Tuning an antibody Fv against ribosomal protein uS19

A helical glutamate stands out at this site: in the starting model, four antibody side chains meet it, supplying packing, a hydrogen bond and a salt bridge. It belongs to the target, small ribosomal subunit protein uS19 from Koribacter versatilis. All structures and outcomes here are a prediction model's reading of the interface, not laboratory measurements.

Target sequence: MRSQKKGPFIDTHVLAKIEDMNNRNEKKVVRTWSRRSTIIPEMVGHTLAVHNGKKFIPVYVTENMVGHKLGEFSFTRQFKGHSVKAATETAAKPAR

Starting Fv: VH: QVQLVQSGAEVKKPGASVKVSCKASGYNITDNNMNWVRQAPRQGLEWMGMIYHFSDSTRYAQKFKDRVTMTRDTSTSTVYMELSSLRSEDTAVYYCARAGKERGRGNYIDYWGQGTLVTVSS VL: DIVMTQTPLSLSVTPGQPASISCRSSESLLHSIGNSLLYWYLHKPGQPPQLLIYLASNRFSGVPDRFSGSGSGTDFTLKISRVEAEDVGVYYCMQDFQAPFTFGGGTKVEIK

Structure prediction before any mutation:
Amino acid sequence: MRSQKKGPFIDTHVLAKIEDMNNRNEKKVVRTWSRRSTIIPEMVGHTLAVHNGKKFIPVYVTENMVGHKLGEFSFTRQFKGHSVKAATETAAKPAR
Amino acid sequence: QVQLVQSGAEVKKPGASVKVSCKASGYNITDNNMNWVRQAPRQGLEWMGMIYHFSDSTRYAQKFKDRVTMTRDTSTSTVYMELSSLRSEDTAVYYCARAGKERGRGNYIDYWGQGTLVTVSS
Amino acid sequence: DIVMTQTPLSLSVTPGQPASISCRSSESLLHSIGNSLLYWYLHKPGQPPQLLIYLASNRFSGVPDRFSGSGSGTDFTLKISRVEAEDVGVYYCMQDFQAPFTFGGGTKVEIK
Repeated sequence: MRSQKKGPFIDTHVLAKIEDMNNRNEKKVVRTWSRRSTIIPEMVGHTLAVHNGKKFIPVYVTENMVGHKLGEFSFTRQFKGHSVKAATETAAKPAR
Repeated sequence: QVQLVQSGAEVKKPGASVKVSCKASGYNITDNNMNWVRQAPRQGLEWMGMIYHFSDSTRYAQKFKDRVTMTRDTSTSTVYMELSSLRSEDTAVYYCARAGKERGRGNYIDYWGQGTLVTVSS
Repeated sequence: DIVMTQTPLSLSVTPGQPASISCRSSESLLHSIGNSLLYWYLHKPGQPPQLLIYLASNRFSGVPDRFSGSGSGTDFTLKISRVEAEDVGVYYCMQDFQAPFTFGGGTKVEIK
């Protein structure tokens, strides 16, 4: 079979968990080591805690992240320290 | 150099459909999401939806969900927006607008087409 | 839907003088990673809209440094340090924190 579907790479455990939570209308934080997984539309509104080599960084998925890789948002460096730390500590879901 | 060139102005009757084309050059349309935004006379900008770069999957604003279809043809580097069941309120300039993709910063609309005037009148 | 409110609705500015445009969102645009998902566009007469500022404070390529954005969360400001004739048009803020992406009502800037 030559037909190669141009799908993004997604860790199968991450995909299965997201699908399961969407089917049950659940929003639990999903921990993952898969920095190379692509963010897909089904992930929007979920929080994925992505490992940065030291700890899991909660990443709330927004529409504008779709098509990027999870690891792009799980930073290993401090930005202006307190700003990044404060966002991380509150990052389950931004207040609405 | 990114360019988005849209099809020409159209005049339609209520109840008809319109399909606007947006031909992209200077980049590969499989690399960037494409948005559609409209502006009615003397009104602000209104986002209609988008088509994702990695698939033919779409996200539509709820207001247009039942009447809009966004498609693409990668062989011609062209994105399409079709709006059906037109009403006089659909008279507007329709823009295609690509989303730039910057690592670690997300997608954001950076370049717009020249716009396509669609006039709906009896 | 996130409502975006711009003030003022219009500005008439003497050339060379500063201008300031405010944008307020009905919900926080602050992302968990520290960015605010807020953008400024300029719609000049006879041209498509053009991006000025992304992620609240970053100037897009080719945008003069007289344009600056500031703010976080729900309150944002676009400043033009010295308005020039080429800056005439309608300015829009926009959010892409959640779909549908929404724009402010616009601020018309004119030279007097």

Numbering runs sequentially along each chain rather than following an antibody scheme. The glutamate is target Glu63, and its partners are heavy-chain Met50, Tyr52 and Arg59 and light-chain Phe101. Nearby, CDR-H3 hydrogen-bonds to target Asn64, Val66, Gly67, His68 and Glu72, while CDR-L1 reaches target Tyr60, Thr62, Phe73 and Phe75. This design is the current lead as the rounds begin.

Round 1. Heavy-chain Lys101→Arg with light-chain His31→Asn/Ile33→Asn is far inferior to the current lead by the score. The arginine gains a salt bridge to target Glu72 but gives up the lysine's hydrogen bond to the target Gly67 backbone. Light-chain residue 33 leaves target Phe73 and Phe75, both CDR-L1 hydrogen bonds to the target Tyr60 backbone disappear, and the pose shifts. Asparagine is plausibly a poor partner for two phenylalanines, though no edit can be blamed alone.

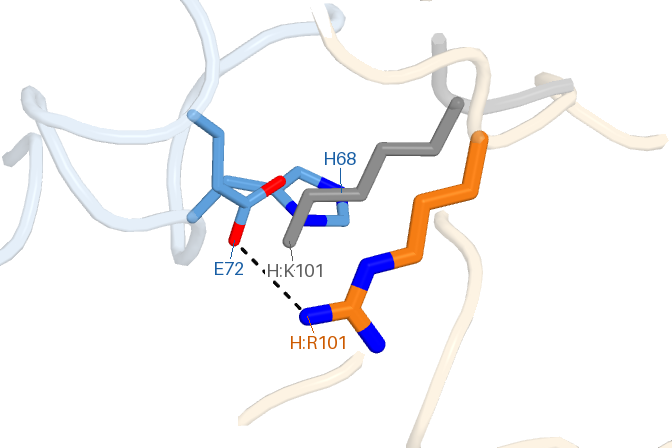
Heavy-chain Lys101→Arg near target His68 and Glu72, with the old binder overlaid on the new pose, the old side chain gray, the new one orange and target residues blue. In every panel, a dashed line is a polar contact in that particular model; the text counts only contacts that most of the models share.

Round 2. Heavy-chain Ser57→Arg with light-chain Asn35→Tyr/Asp96→Asn is superior by the score, and all three edits enter the current lead. The serine had no stable contact, whereas the longer arginine lies against target Pro41 and forms a salt bridge with target Glu42. Light-chain residue 96 still rests on target Asn64, now without a charge, and light-chain residue 35 makes no lasting contact in either form. The salt bridge is an appealing explanation, but this round does not isolate it.

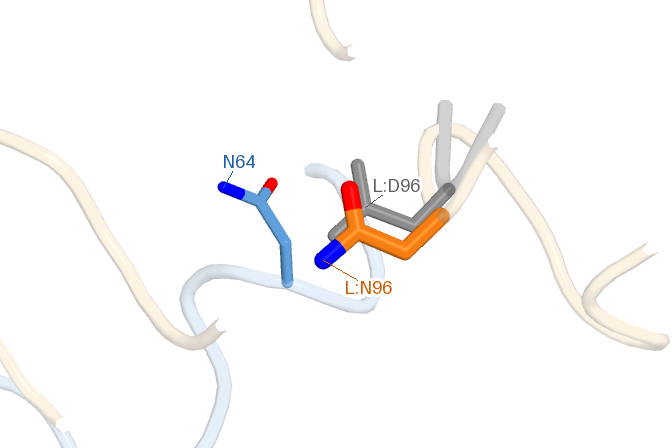
Light-chain Asp96→Asn beside target Asn64.

Round 3. Combining heavy-chain His53→Trp with light-chain His31→Gly/Phe97→Arg gives a far inferior design by the score. Glycine loses all the histidine's contacts with target Tyr60, Thr62 and Met65. The arginine keeps target Tyr60 but drops the phenylalanine's packing against target Thr62 and Lys93. Although the tryptophan adds a hydrogen bond to the target Val66 backbone, the Fv moves and heavy-chain Met50 leaves target Glu63. Removing two rings from one patch may be too disruptive.

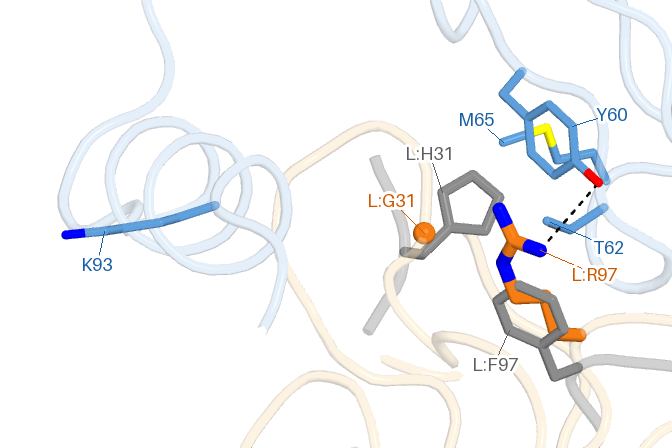
Light-chain His31→Gly/Phe97→Arg with target Tyr60, Thr62, Met65 and Lys93.

Round 4. On its own, light-chain Ser32→Phe is inferior by the score. The serine touched target Ala86, while the ring spreads over target Pro58, Val59 and Tyr60. Meanwhile, light-chain Phe97 loses target Tyr60, light-chain Ile33 loses target Phe73, and heavy-chain Asn107 loses its hydrogen bond to target His68. The added bulk seems to make its contacts at the expense of established ones.

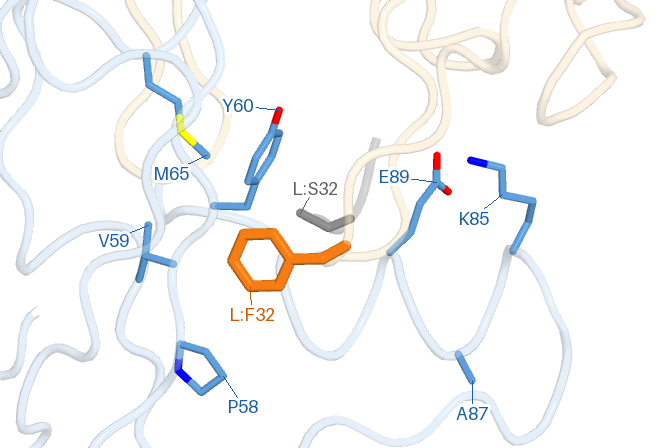
Light-chain Ser32→Phe among target residues including Pro58, Val59 and Tyr60.

Round 5. Heavy-chain Tyr52→Val/Phe54→Tyr/Arg103→His comes out slightly inferior by the score. Valine cannot supply the old hydrogen bond to target Glu63, and it leaves target Pro41 and only grazes target Val66. The new tyrosine reaches target Thr38 and Ile40, and the histidine preserves packing against target Glu72. These contacts may cushion the loss.

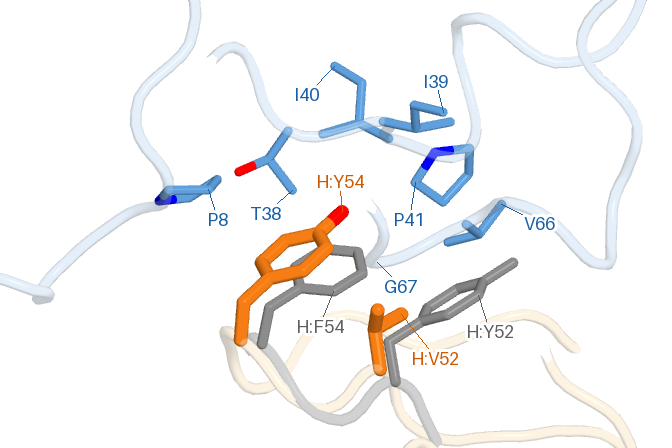
Heavy-chain Tyr52→Val/Phe54→Tyr with target Pro8, Thr38 to Pro41, Val66 and Gly67.

Round 6. With heavy-chain Gly100→Tyr, the design is slightly superior by the score and becomes the current lead. Neither residue holds a stable contact with the target, although neighbouring heavy-chain Lys101 regains its hydrogen bond to the target Gly67 backbone. Replacing a flexible glycine may steady CDR-H3, an indirect effect the contacts cannot confirm.

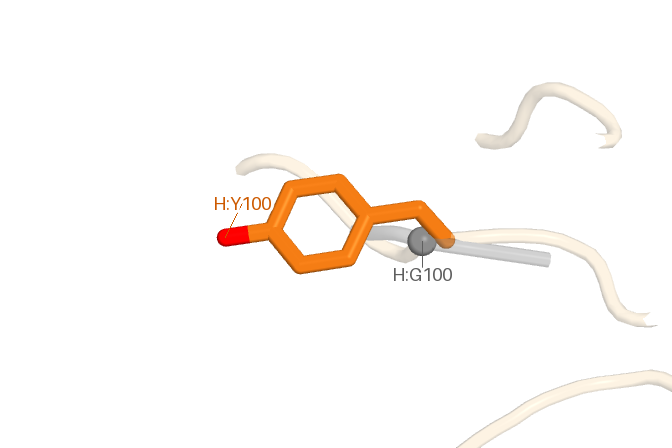
Heavy-chain Gly100→Tyr, with no target residue near enough to draw.

Round 7. Light-chain Ala99→Asn is about level with the current lead by the score and is not kept. The alanine only brushed target Glu63, and the asparagine finds no regular partner, so little changes at this position.

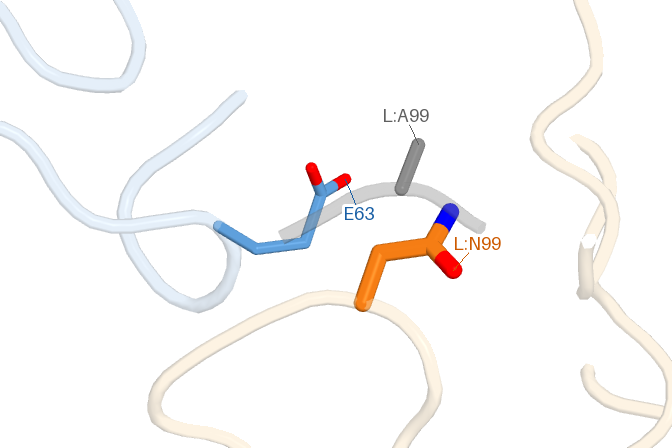
Light-chain Ala99→Asn near target Glu63.

Round 8. Light-chain Asn96→Glu leaves the score essentially unchanged, and the asparagine stays. Packing against target Asn64 thins to a glancing touch, while heavy-chain Asp56 gains a salt bridge to target Lys5. A negative charge appears tolerable here, which argues against charge removal as the main benefit in round 2.

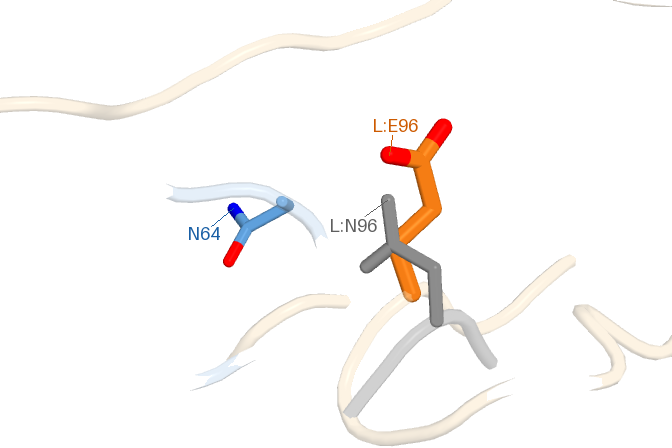
Light-chain Asn96→Glu next to target Asn64.

Round 9. Heavy-chain Arg105→Met with light-chain Ser32→Leu/Ala99→Lys proves far inferior by the score. All three original residues made only marginal contacts. The methionine now meets target Phe79 and the leucine target Tyr60, but the lysine forms no salt bridge with nearby target Glu63. The pose shifts, and heavy-chain Arg59 loses its salt bridge to that glutamate. As in round 4, a larger light-chain residue 32 accompanies loss of the bond between heavy-chain Asn107 and target His68, though the other edits may contribute.

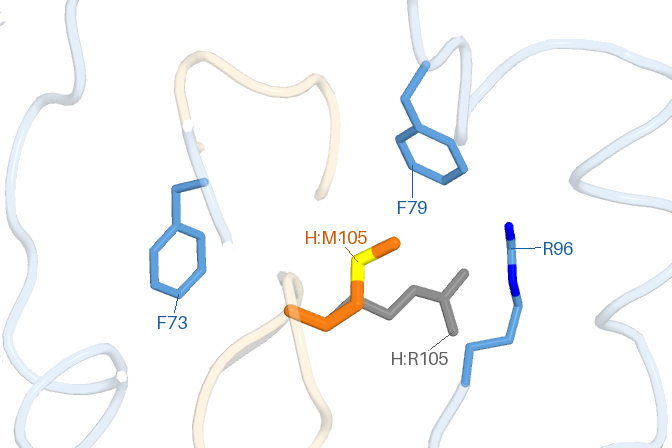
Heavy-chain Arg105→Met with target Phe73, Phe79 and Arg96, the old binder overlaid on the new pose.

Round 10. Heavy-chain Arg57→Phe with light-chain His31→Asp/Asn96→Gln roughly ties by the score, so the current lead stands. The salt bridge to target Glu42 and the histidine's hydrogen bond to target Tyr60 both vanish, and the glutamine scarcely reaches target Asn64. New salt bridges, from heavy-chain Asp56 to target Lys5 and light-chain Glu27 to target Arg96, may compensate.

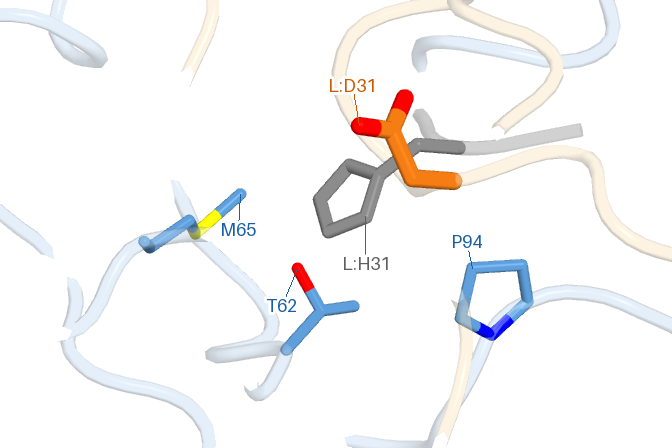
Light-chain His31→Asp with target Thr62, Met65 and Pro94, the old binder superimposed on the new pose.

Round 11. The single edit light-chain His31→Thr is superior by the score and joins the current lead. The histidine bonded to the target Tyr60 backbone and lay against target Tyr60, Thr62 and Met65, whereas threonine merely skims target Thr62 and Pro94. The gains appear elsewhere, as backbone hydrogen bonds from heavy-chain Arg105 and light-chain Asn96 to target Asn64, and from light-chain Phe97 to target Glu63. Threonine perhaps lets these loops settle closer. Smallness is no guarantee, since asparagine, glycine and aspartate brought no gain here, although each came with other edits.

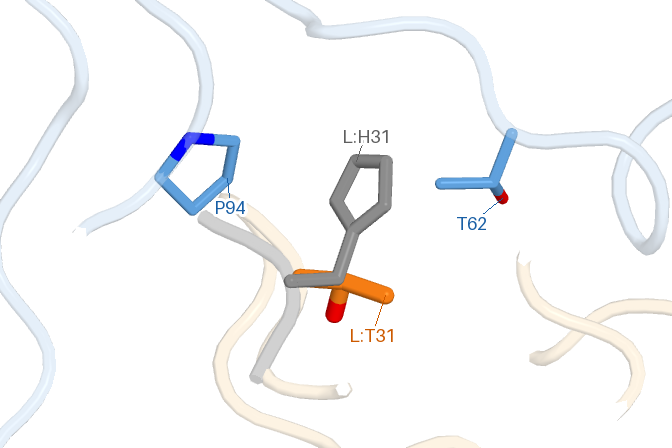
Light-chain His31→Thr with target Thr62 and Pro94, the old binder overlaid on the new pose.

Round 12. Heavy-chain Asn107→Lys with light-chain Gly34→Ile/Ala99→Asp is inferior by the score, and by a wide margin. The lysine still bonds to target Asn64 and Val66 but loses target His68, as does the heavy-chain Gly106 backbone. The isoleucine reaches target Ala91, the aspartate puts a negative charge beside target Glu63, and the pose shifts. Charge repulsion and a disturbed CDR-H3 network are both plausible causes.

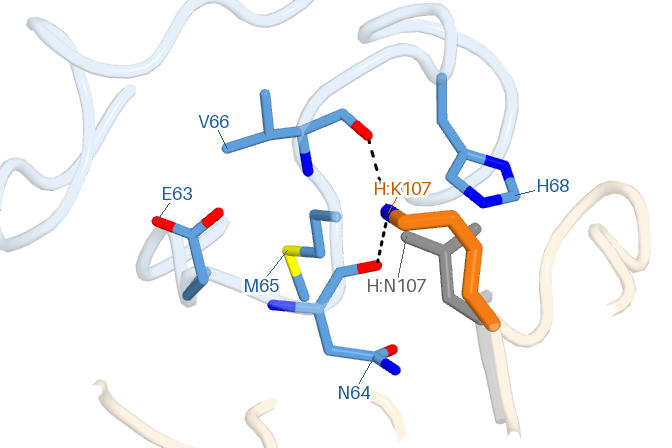
Heavy-chain Asn107→Lys with target Glu63 to Val66 and His68.

Round 13. Heavy-chain Asn28→Thr/Arg57→Gln/Glu102→Ala is comparable by the score and is not carried forward. Despite a shifted pose, the glutamine stays on target Pro41 and replaces the salt bridge to target Glu42 with a hydrogen bond, suggesting the charge is dispensable. The other two positions make little or no contact before or after.

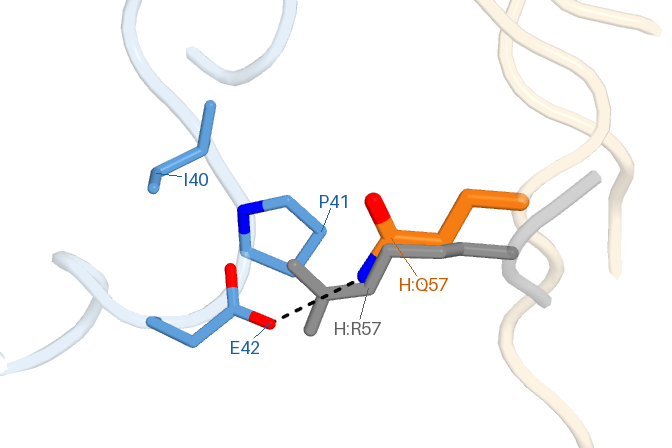
Heavy-chain Arg57→Gln beside target Ile40, Pro41 and Glu42.

Round 14. Light-chain Gly34→Phe makes no clear difference by the score, and the glycine remains. In place of a faint contact with target His82, the ring covers target Ser83, Ala86 and Ala87. However, the pose moves and light-chain Ser32 loses its hydrogen bond to the target Tyr60 backbone, so gain and loss may cancel.

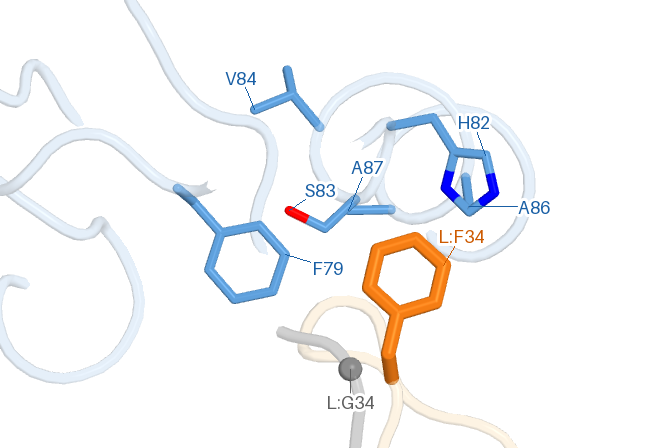
Light-chain Gly34→Phe among target residues including His82, Ser83, Ala86 and Ala87.

The best design overall comes from round 11 and carries heavy-chain Ser57→Arg/Gly100→Tyr and light-chain His31→Thr/Asn35→Tyr/Asp96→Asn. It is far superior to the start by the score, and its interface is predicted with confidence.

Final Fv: VH: QVQLVQSGAEVKKPGASVKVSCKASGYNITDNNMNWVRQAPRQGLEWMGMIYHFSDRTRYAQKFKDRVTMTRDTSTSTVYMELSSLRSEDTAVYYCARAYKERGRGNYIDYWGQGTLVTVSS VL: DIVMTQTPLSLSVTPGQPASISCRSSESLLTSIGYSLLYWYLHKPGQPPQLLIYLASNRFSGVPDRFSGSGSGTDFTLKISRVEAEDVGVYYCMQNFQAPFTFGGGTKVEIK

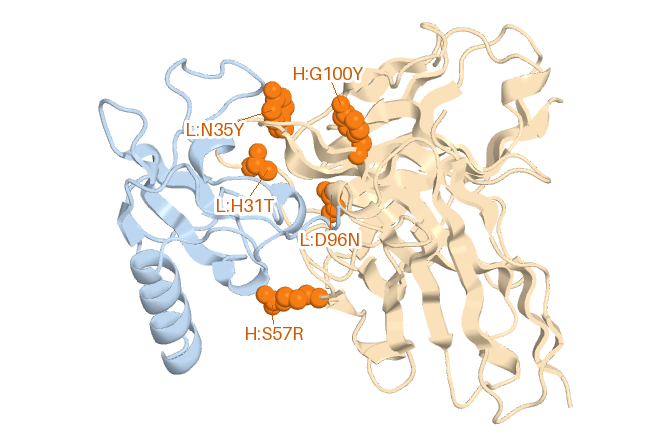
The final complex, with the target pale blue, the binder pale orange and side chains that differ from the start as orange spheres.

The predictions favor a binder that hydrogen-bonds along the target from Glu63 to His68, largely through backbone atoms. Heavy-chain residues 105 to 107 and light-chain residues 96 and 97 carry this network, with the compact amide of heavy-chain Asn107 at its centre. Around it, the models favor aromatic or hydrophobic side chains: heavy-chain Tyr52 on target Pro41 and Val66, light-chain Phe97 on target Tyr60 and Thr62, and light-chain Ile33 on target Phe73 and Phe75. Those three were only changed alongside other edits. The cleanest evidence supports threonine at light-chain 31 and, more modestly, tyrosine at heavy-chain 100. A long polar side chain at heavy-chain 57 suits target Glu42 but appears optional.

The predictions discourage bulk at light-chain 32 and, less certainly, an acid at light-chain 99 beside target Glu63, a polar residue at light-chain 33, or lysine at heavy-chain 107. Above all, they favor side chains that leave the central hydrogen bonds intact, even when those side chains touch little of the target themselves.